User: The target is a DUF1499 domain-containing protein from Vibrionaceae.

Target sequence: MLKPLALLMASALVVGCSNGETVMSDRSILPCADKPNCVSTQDGREKYSLAPFVLKPNATLEAIETVALNLGRAKTADRQENYLRIEYTSKVFRFVDDLELRIIDDKLIVRSESRTGHSDLGVNRKRADALRAALLAAGLI

Starting minibinder: QDPDYQAFRAALSDEQIARLRILFDEKSEEVAFEAIIKMLGGNEELIAKARRFLERARERLAKQ

The two are predicted to dock like this:
């Protein structure tokens, strides 16, 4: 049987260029690959899945960004209409996790993935859970 | 790019590195370094490399 996630990962990495510069394509709508270092609202597999984030009408990308930036050593690396990529950097090893957020209708599409390593020992799920709690506390979901 | 890091990193599994990442971010340098010593099995040459790498990381973080 074909391993579609491996193919999708390769395709996403290959197609990430735009306007003649190296630009990572938005992977928020893609399921996770096979490494246990990713969680996503777009992945149905229990190991990788996140329950939906349903936005209140008052939720704006700017408010969501403010909440996400307070979750760690973070910076916004890409901002587009209804899309954010926020990088979280570990202190000593400087590993980067990407939190990708996209607003579609009343849903926040969430993908959190480590760039390197095999297992994240639950770090990306912990971040997604912290994001959910903080958005709830802020009245955005 | 850090030759000291590359050296002791080669002796550790991805799982061990992931655990150290968490220890450095969530606990203390002392707890994390004790774990490095255990993971490297007392290999004094690799532990010395890890110590030098940590000193450089400490200097970098102090400038932020």
């Amino acid at each position: 049987m074909l391993k579609p996630l491996a193919l999708l990962m390769a395709s996403a990495l290959v197609v990430g260029c735009s306007n003649g510069e190296t630009v990572m394509s938005d992977r928020s709508i893609l399921p996770c690959a096979d490494k246990p270092n990713c969680v996503s609202t777009q992945d149905g597999r229990e190991k990788y899945s996140l329950a939906p984030f349903v936005l209140k009408p008052n939720a704006t990308l700017e408010a969501i960004e403010t909440v996400a930036l307070n979750l760690g050593r973070a910076k916004t690396a890409d901002r587009q209409e209804n899309y954010l990529r926020i990088e979280y950097t570990s202190k000593v090893f400087r590993f980067v996790d990407d939190l990708e957020l996209r607003i579609i209708d009343d849903k926040l599409i969430v993908r959190s993935e480590s760039r390197t390593g095999h297992s994240d020992l639950g770090v990306n799920r912990k971040r997604a859970d912290a994001l959910r709690a903080a958005l709830l506390a802020a009245g955005l979901i | 790019q850090d030759p000291d890091y590359q050296a002791f990193r080669a002796a550790l599994s991805d799982e061990q590195i992931a655990r150290l990442r968490i220890l450095f971010d969530e606990k203390s340098e002392e707890v994390a370094f004790e774990a490095i010593i255990k993971m490297l099995g007392g290999n004094e040459e690799l532990i010395a490399k890890a110590r030098r790498f940590l000193e450089r990381a400490r200097e970098r973080l102090a400038k932020q």

Expert: Every structure and binding outcome here comes from computation rather than measurement.

User: The first step changes the binder's isoleucine 17 to valine. Ile17, in helix 2, rests against target Phe95. Could this weaken the interaction?

Expert: Yes, it is predicted to weaken it greatly, leaving no reliable bound arrangement. Valine is one carbon smaller and may fall short of the target's aromatic ring. The starting design remains the incumbent.

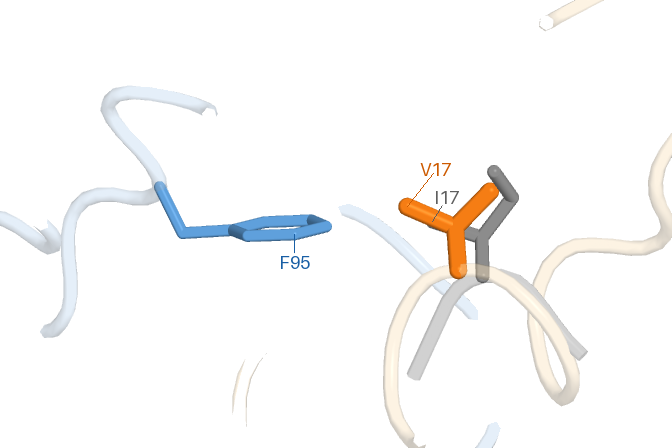
Isoleucine 17 to valine beside target Phe95, with the old side chain gray, the new one orange and the target blue. Throughout, dashed lines are the polar contacts of just the one model drawn; a bond that most other predictions lack is treated as absent in the text.

User: Next come arginine 21 to lysine and lysine 27 to histidine. Arg21, in helix 2, touches target Ser90 and Phe95, forms a salt bridge with target Asp97 and lies near target Arg127. Lys27, in a loop, has no steady contact. Should I worry about binding?

Expert: No, it is predicted to improve, and this becomes the incumbent. Lys21 keeps the packing and salt bridge without the close approach to target Arg127, while His27 makes no lasting contact. Reduced charge repulsion might contribute, but neither change can be credited alone.

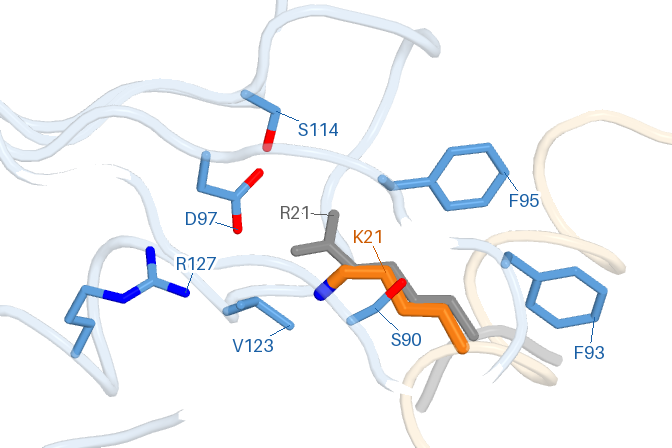
Arginine 21 to lysine, with target Ser90, Phe95, Asp97 and Arg127.

User: Phe53, in helix 4, lies against target Val92 and Phe93. After changing phenylalanine 53 to valine, does the binder attach better?

Expert: No, it is expected to attach far less well, and its placement becomes uncertain. Valine probably cannot fill the space the ring occupies against this hydrophobic patch, and it suits helices less well. Phe53 stays.

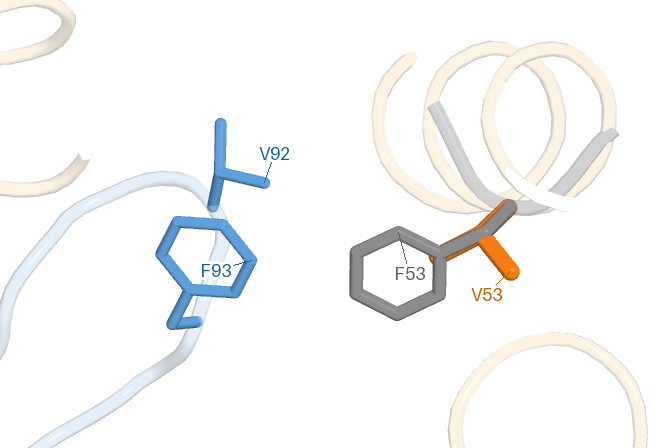
Phenylalanine 53 to valine, overlaid on the earlier design's pose, with target Val92 and Phe93.

User: Ala57, also in helix 4, touches target Val92. If the incumbent acquires alanine 57 to tryptophan, which way does binding move?

Expert: Sharply downward, the prediction says, with no dependable docking. The likely reason is crowding, since a bulky indole replaces a methyl group that already reaches the target. The change is dropped.

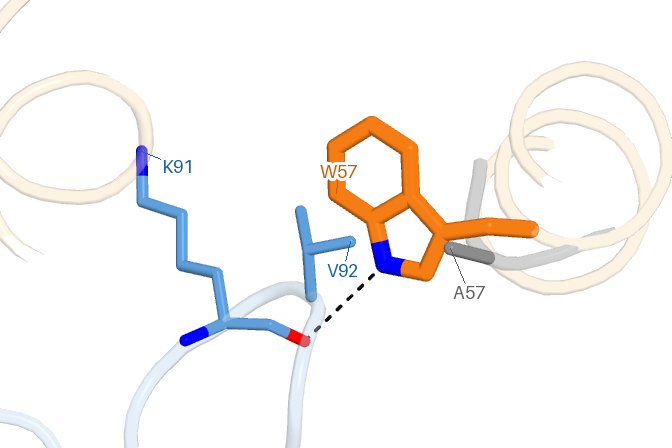
Alanine 57 to tryptophan near target Lys91 and Val92.

User: Phe8, in helix 1, touches target Phe93. Arg60, in helix 4, hydrogen-bonds to the backbone of target Lys91 and Val92 and leans on the similarly charged target Arg94. Do phenylalanine 8 to methionine and arginine 60 to asparagine make a weaker binder?

Expert: Yes, a far weaker one as modelled, with no trustworthy contacts to inspect. Asparagine may be too short to reach that backbone, and methionine gives up ring-to-ring packing. Either could be responsible, and neither is kept.

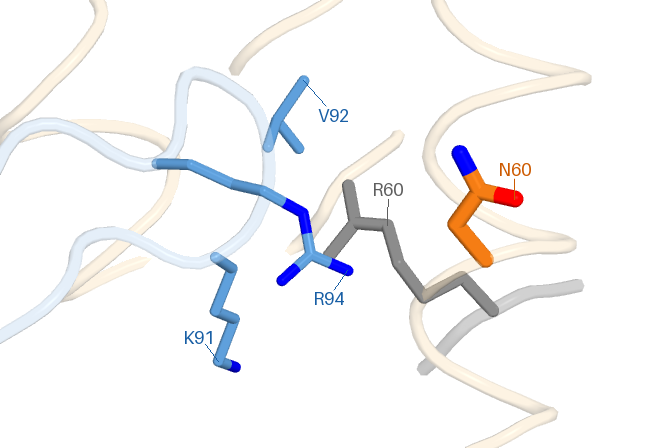
Arginine 60 to asparagine, with target Lys91, Val92 and Arg94.

User: Tyr5, in helix 1, also meets target Phe93. Would you expect tyrosine 5 to tryptophan, with arginine 60 to tryptophan at that backbone contact, to destabilise the complex?

Expert: Yes, the complex is predicted to be much less stable, and its geometry is unresolved. The large rigid rings may fit poorly, and tryptophan is unlikely to reproduce arginine's hydrogen bonding. The incumbent stands.

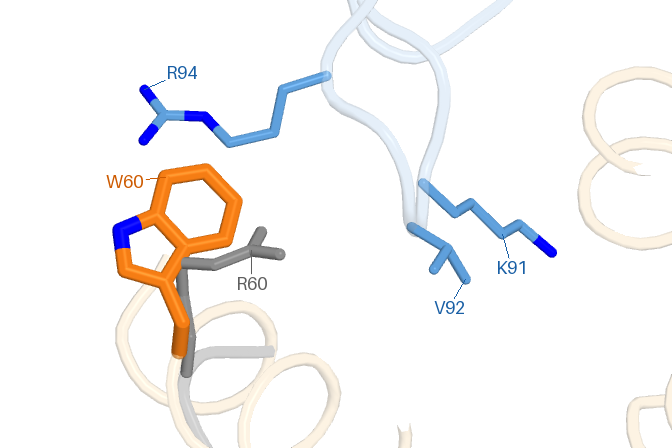
Arginine 60 to tryptophan, with target Lys91, Val92 and Arg94.

User: In helix 2, Glu15 grazes target Leu121 and Glu26 forms a salt bridge with target Lys126. Could glutamate 15 to glutamine plus glutamate 26 to glutamine weaken the interaction?

Expert: Yes, the computed interaction is far weaker, without a convincing binding mode. Both changes remove negative charge facing a site rich in basic residues. Losing the salt bridge is a plausible cause, though this step does not isolate it. Both glutamates stay.

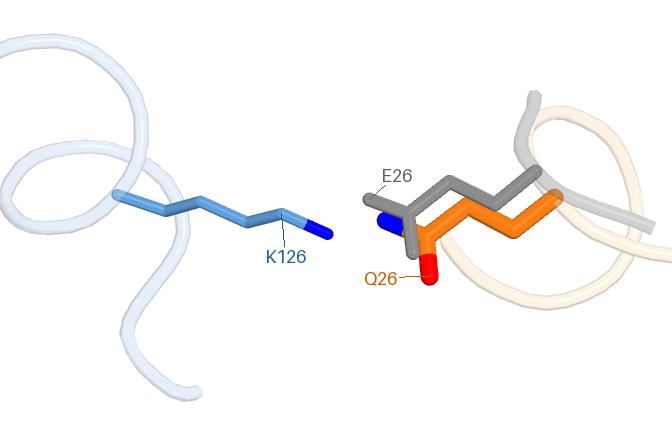
Glutamate 26 to glutamine beside target Lys126.

User: The binder's terminal Gln64 hydrogen-bonds to target Arg73 in the starting design but has no steady partner in the incumbent. Should I worry that glutamine 64 to glutamate might wreck binding?

Expert: No, it is expected to enhance it. Glu64 forms a salt bridge with target Arg73, so adding a charge to a similarly sized side chain probably secures a loose contact. This is the new incumbent.

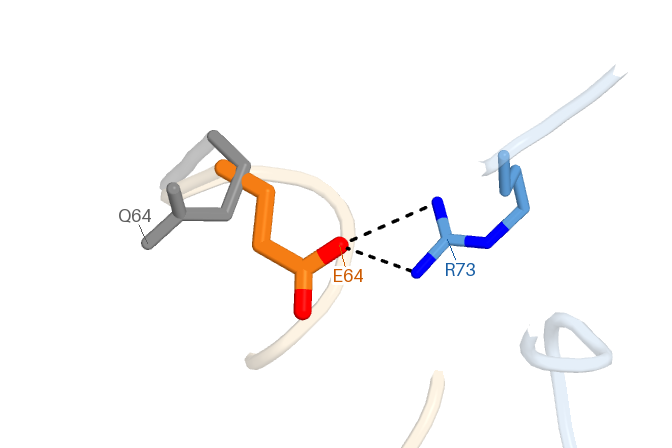
Glutamine 64 to glutamate beside target Arg73.

User: In helix 2, Arg19 brushes target Leu121, while Lys21 contacts target Ser90, Phe95 and Asp97. After arginine 19 to glutamate and lysine 21 to arginine, does the binder attach better?

Expert: No, predicted attachment is about as before. Glu19 still only brushes the leucine, and Arg21 keeps lysine's contacts while again approaching target Arg127. Binder Leu54 loses its contact with target Val92. The preserved salt bridge may explain why so little shifts. Neither change is carried forward.

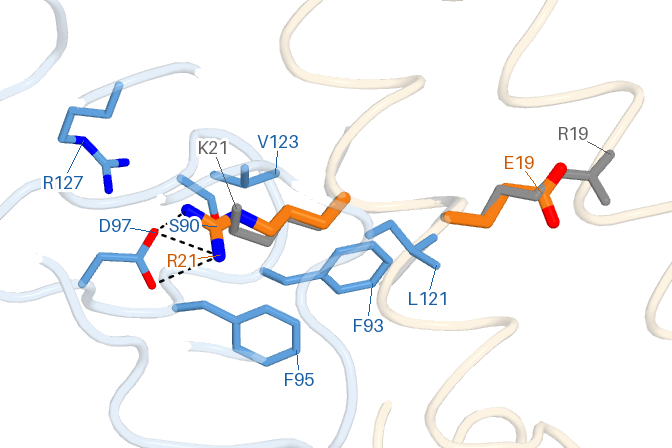
Lysine 21 to arginine and arginine 19 to glutamate, with target Phe95, Asp97, Leu121 and Arg127.

User: Val31, in helix 3, has no regular contact with the target. Supposing a change of valine 31 to threonine, where does binding go?

Expert: Probably nowhere; the prediction stays flat. Thr31 does not engage the target either, and a similarly shaped residue away from the interface seems to be tolerated. The incumbent keeps valine.

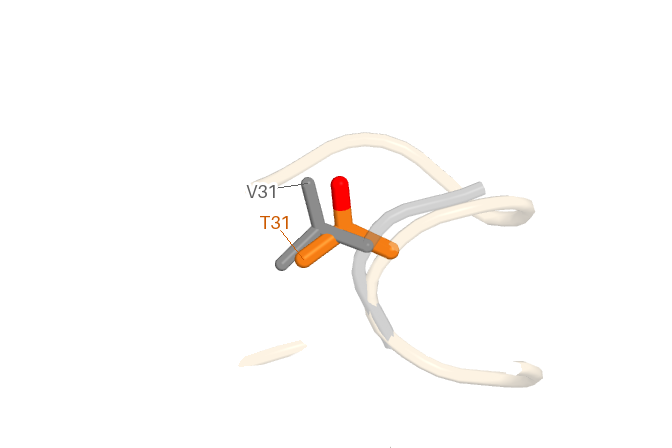
Valine 31 to threonine, with no target residue near enough to draw.

User: Asp25, in helix 2, touches target Ser90 and hydrogen-bonds to the backbone of target Lys91, and Ala57 sits against target Val92. Do aspartate 25 to glutamate and alanine 57 to methionine make the binder weaker?

Expert: Yes, much weaker by prediction, with no credible placement. The longer acid may misalign the hydrogen bond, and methionine may crowd position 57, as tryptophan seems to. Their effects cannot be separated, and both are discarded.

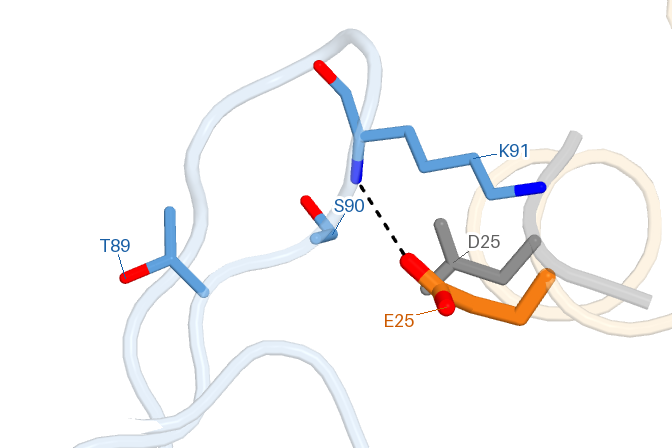
Aspartate 25 to glutamate, with target Thr89, Ser90 and Lys91.

User: Now take lysine 21 to arginine with phenylalanine 33 to leucine. Lys21 meets target Ser90, Phe95 and Asp97, while Phe33, in helix 3, has no stable target contact. Would you expect a destabilised complex?

Expert: No, its modelled stability stays about the same. Arg21 retains those partners and comes near target Arg127, Leu33 stays out of the interface, and binder Leu54 again loses touch with target Val92. Either positive side chain apparently serves at position 21. The incumbent is unchanged.

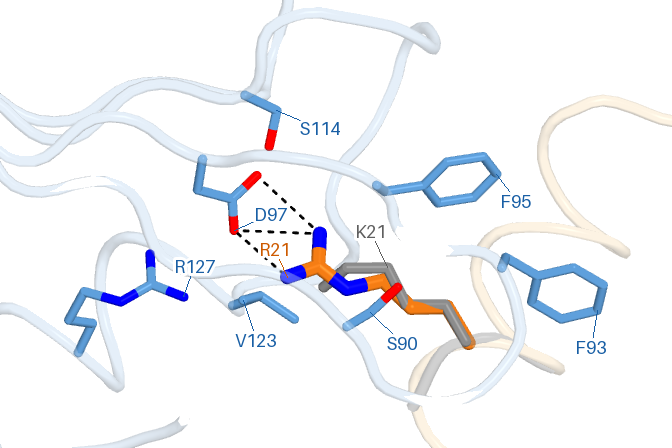
Lysine 21 to arginine among target Ser90, Phe95, Asp97 and Arg127.

User: Tyr5 rests on target Phe93, and Glu15 just reaches target Leu121. Could tyrosine 5 to isoleucine with glutamate 15 to aspartate weaken the interaction?

Expert: Yes, a large weakening is predicted, and the bound structure is in doubt. Isoleucine lacks tyrosine's flat aromatic face, and aspartate is a poorer helix former than glutamate, so either might be at fault. Neither is adopted.

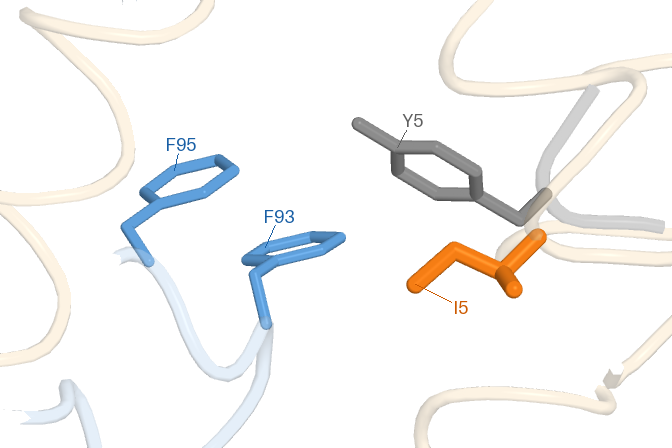
Tyrosine 5 to isoleucine near target Phe93 and Phe95.

User: This step pairs lysine 21 to arginine, at the salt bridge with target Asp97, with isoleucine 36 to leucine. Ile36, in helix 3, has no persistent target contact. Is there reason to worry about binding?

Expert: No, computed binding improves, and this becomes the incumbent. Arg21 keeps the packing and salt bridge, again near target Arg127. Leu36 has no steady target contact, but binder Ile17 now also reaches target Phe93. Since arginine brings no gain in its other pairings, Leu36 may help by adjusting how the helices pack, though it is not tested alone.

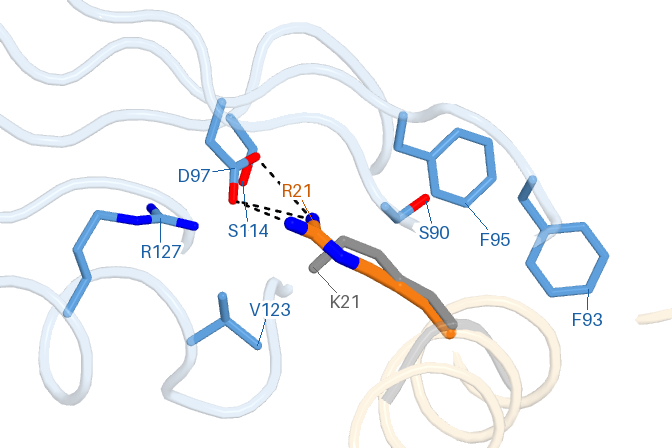
Lysine 21 to arginine, with target Phe93, Phe95, Asp97 and Arg127.

User: Tyr5 touches target Phe93. Arg60 bonds to the backbone of target Lys91 and Val92, lying against target Arg94 and near target Arg73. After tyrosine 5 to methionine and arginine 60 to leucine, is attachment better?

Expert: No, it is predicted to be far worse. Met5 still touches target Phe93 and Leu60 still touches target Arg94, but position 60 loses its hydrogen bonds. That loss may outweigh any relief from charge repulsion, although removing the tyrosine ring could also matter. The incumbent holds.

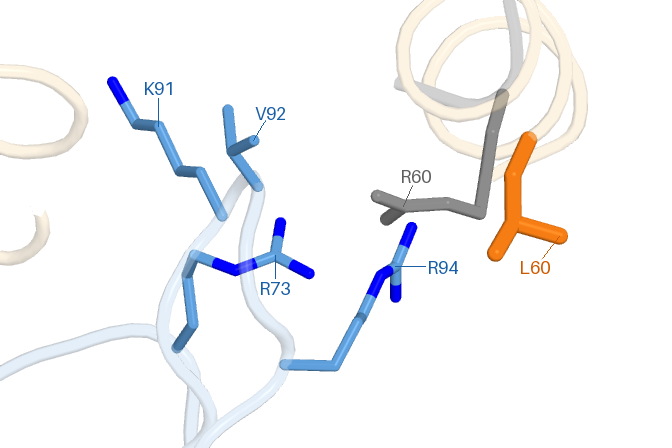
Arginine 60 to leucine, with target Arg73, Lys91, Val92 and Arg94.

User: Ile17 contacts target Phe93 and Phe95, and Leu54, in helix 4, contacts target Val92. With isoleucine 17 to tyrosine and leucine 54 to phenylalanine, which direction would binding move?

Expert: Steeply downward in the prediction, with no well-defined complex. The larger rings may overfill a snug hydrophobic interface. Together with the valine result, this hints that position 17 needs a close size match, though Phe54 could account for this drop. Both changes are left behind.

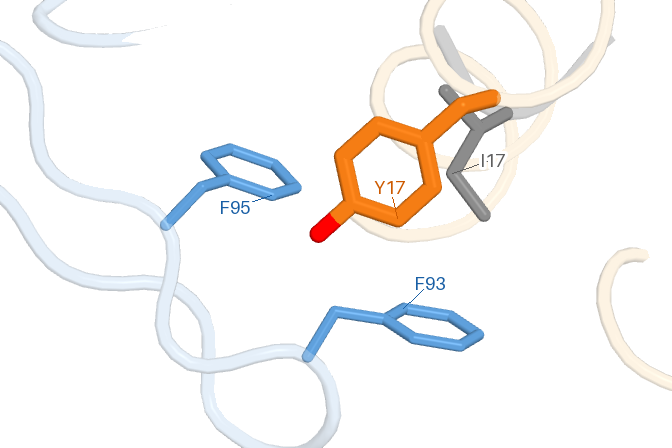
Isoleucine 17 to tyrosine beside target Phe93 and Phe95.

User: Which design is best overall?

Expert: The one carrying lysine 27 to histidine, isoleucine 36 to leucine and glutamine 64 to glutamate, with position 21 back at arginine. It is predicted to bind far better than the start, through a confidently modelled interface.

Its sequence: QDPDYQAFRAALSDEQIARLRILFDEHSEEVAFEALIKMLGGNEELIAKARRFLERARERLAKE

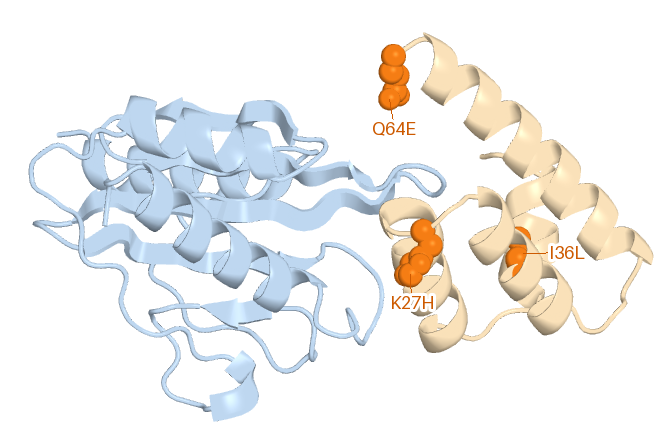
The whole final complex, with the target pale blue, the binder pale orange and side chains that differ from the start as orange spheres.

User: What does this target want from a binder?

Expert: The predictions favor a closely fitted hydrophobic surface around target Val92, Phe93 and Phe95. The binder supplies aromatic Tyr5, Phe8, Phe24 and Phe53, aliphatic Ile17, Leu20 and Leu54, and small Ala57. Single changes give the clearest support for Ile17, Phe53 and Ala57. Binder Ala18 and Ile22 cover a further patch around target Leu121.

Around this core, they favor a positive residue at binder position 21 for target Asp97, and glutamates at 26 and 64 for target Lys126 and Arg73. Binder Asp25 and Arg60 provide hydrogen bonds to the target backbone, though the evidence for positions 21, 25, 26 and 60 comes from paired changes.

The predictions argue against shrinking binder Ile17 or Phe53 and against adding bulk at Ala57. Less directly, they also disfavor replacing its Tyr5 or Arg60, lengthening Asp25, and neutralising Glu15 and Glu26 together.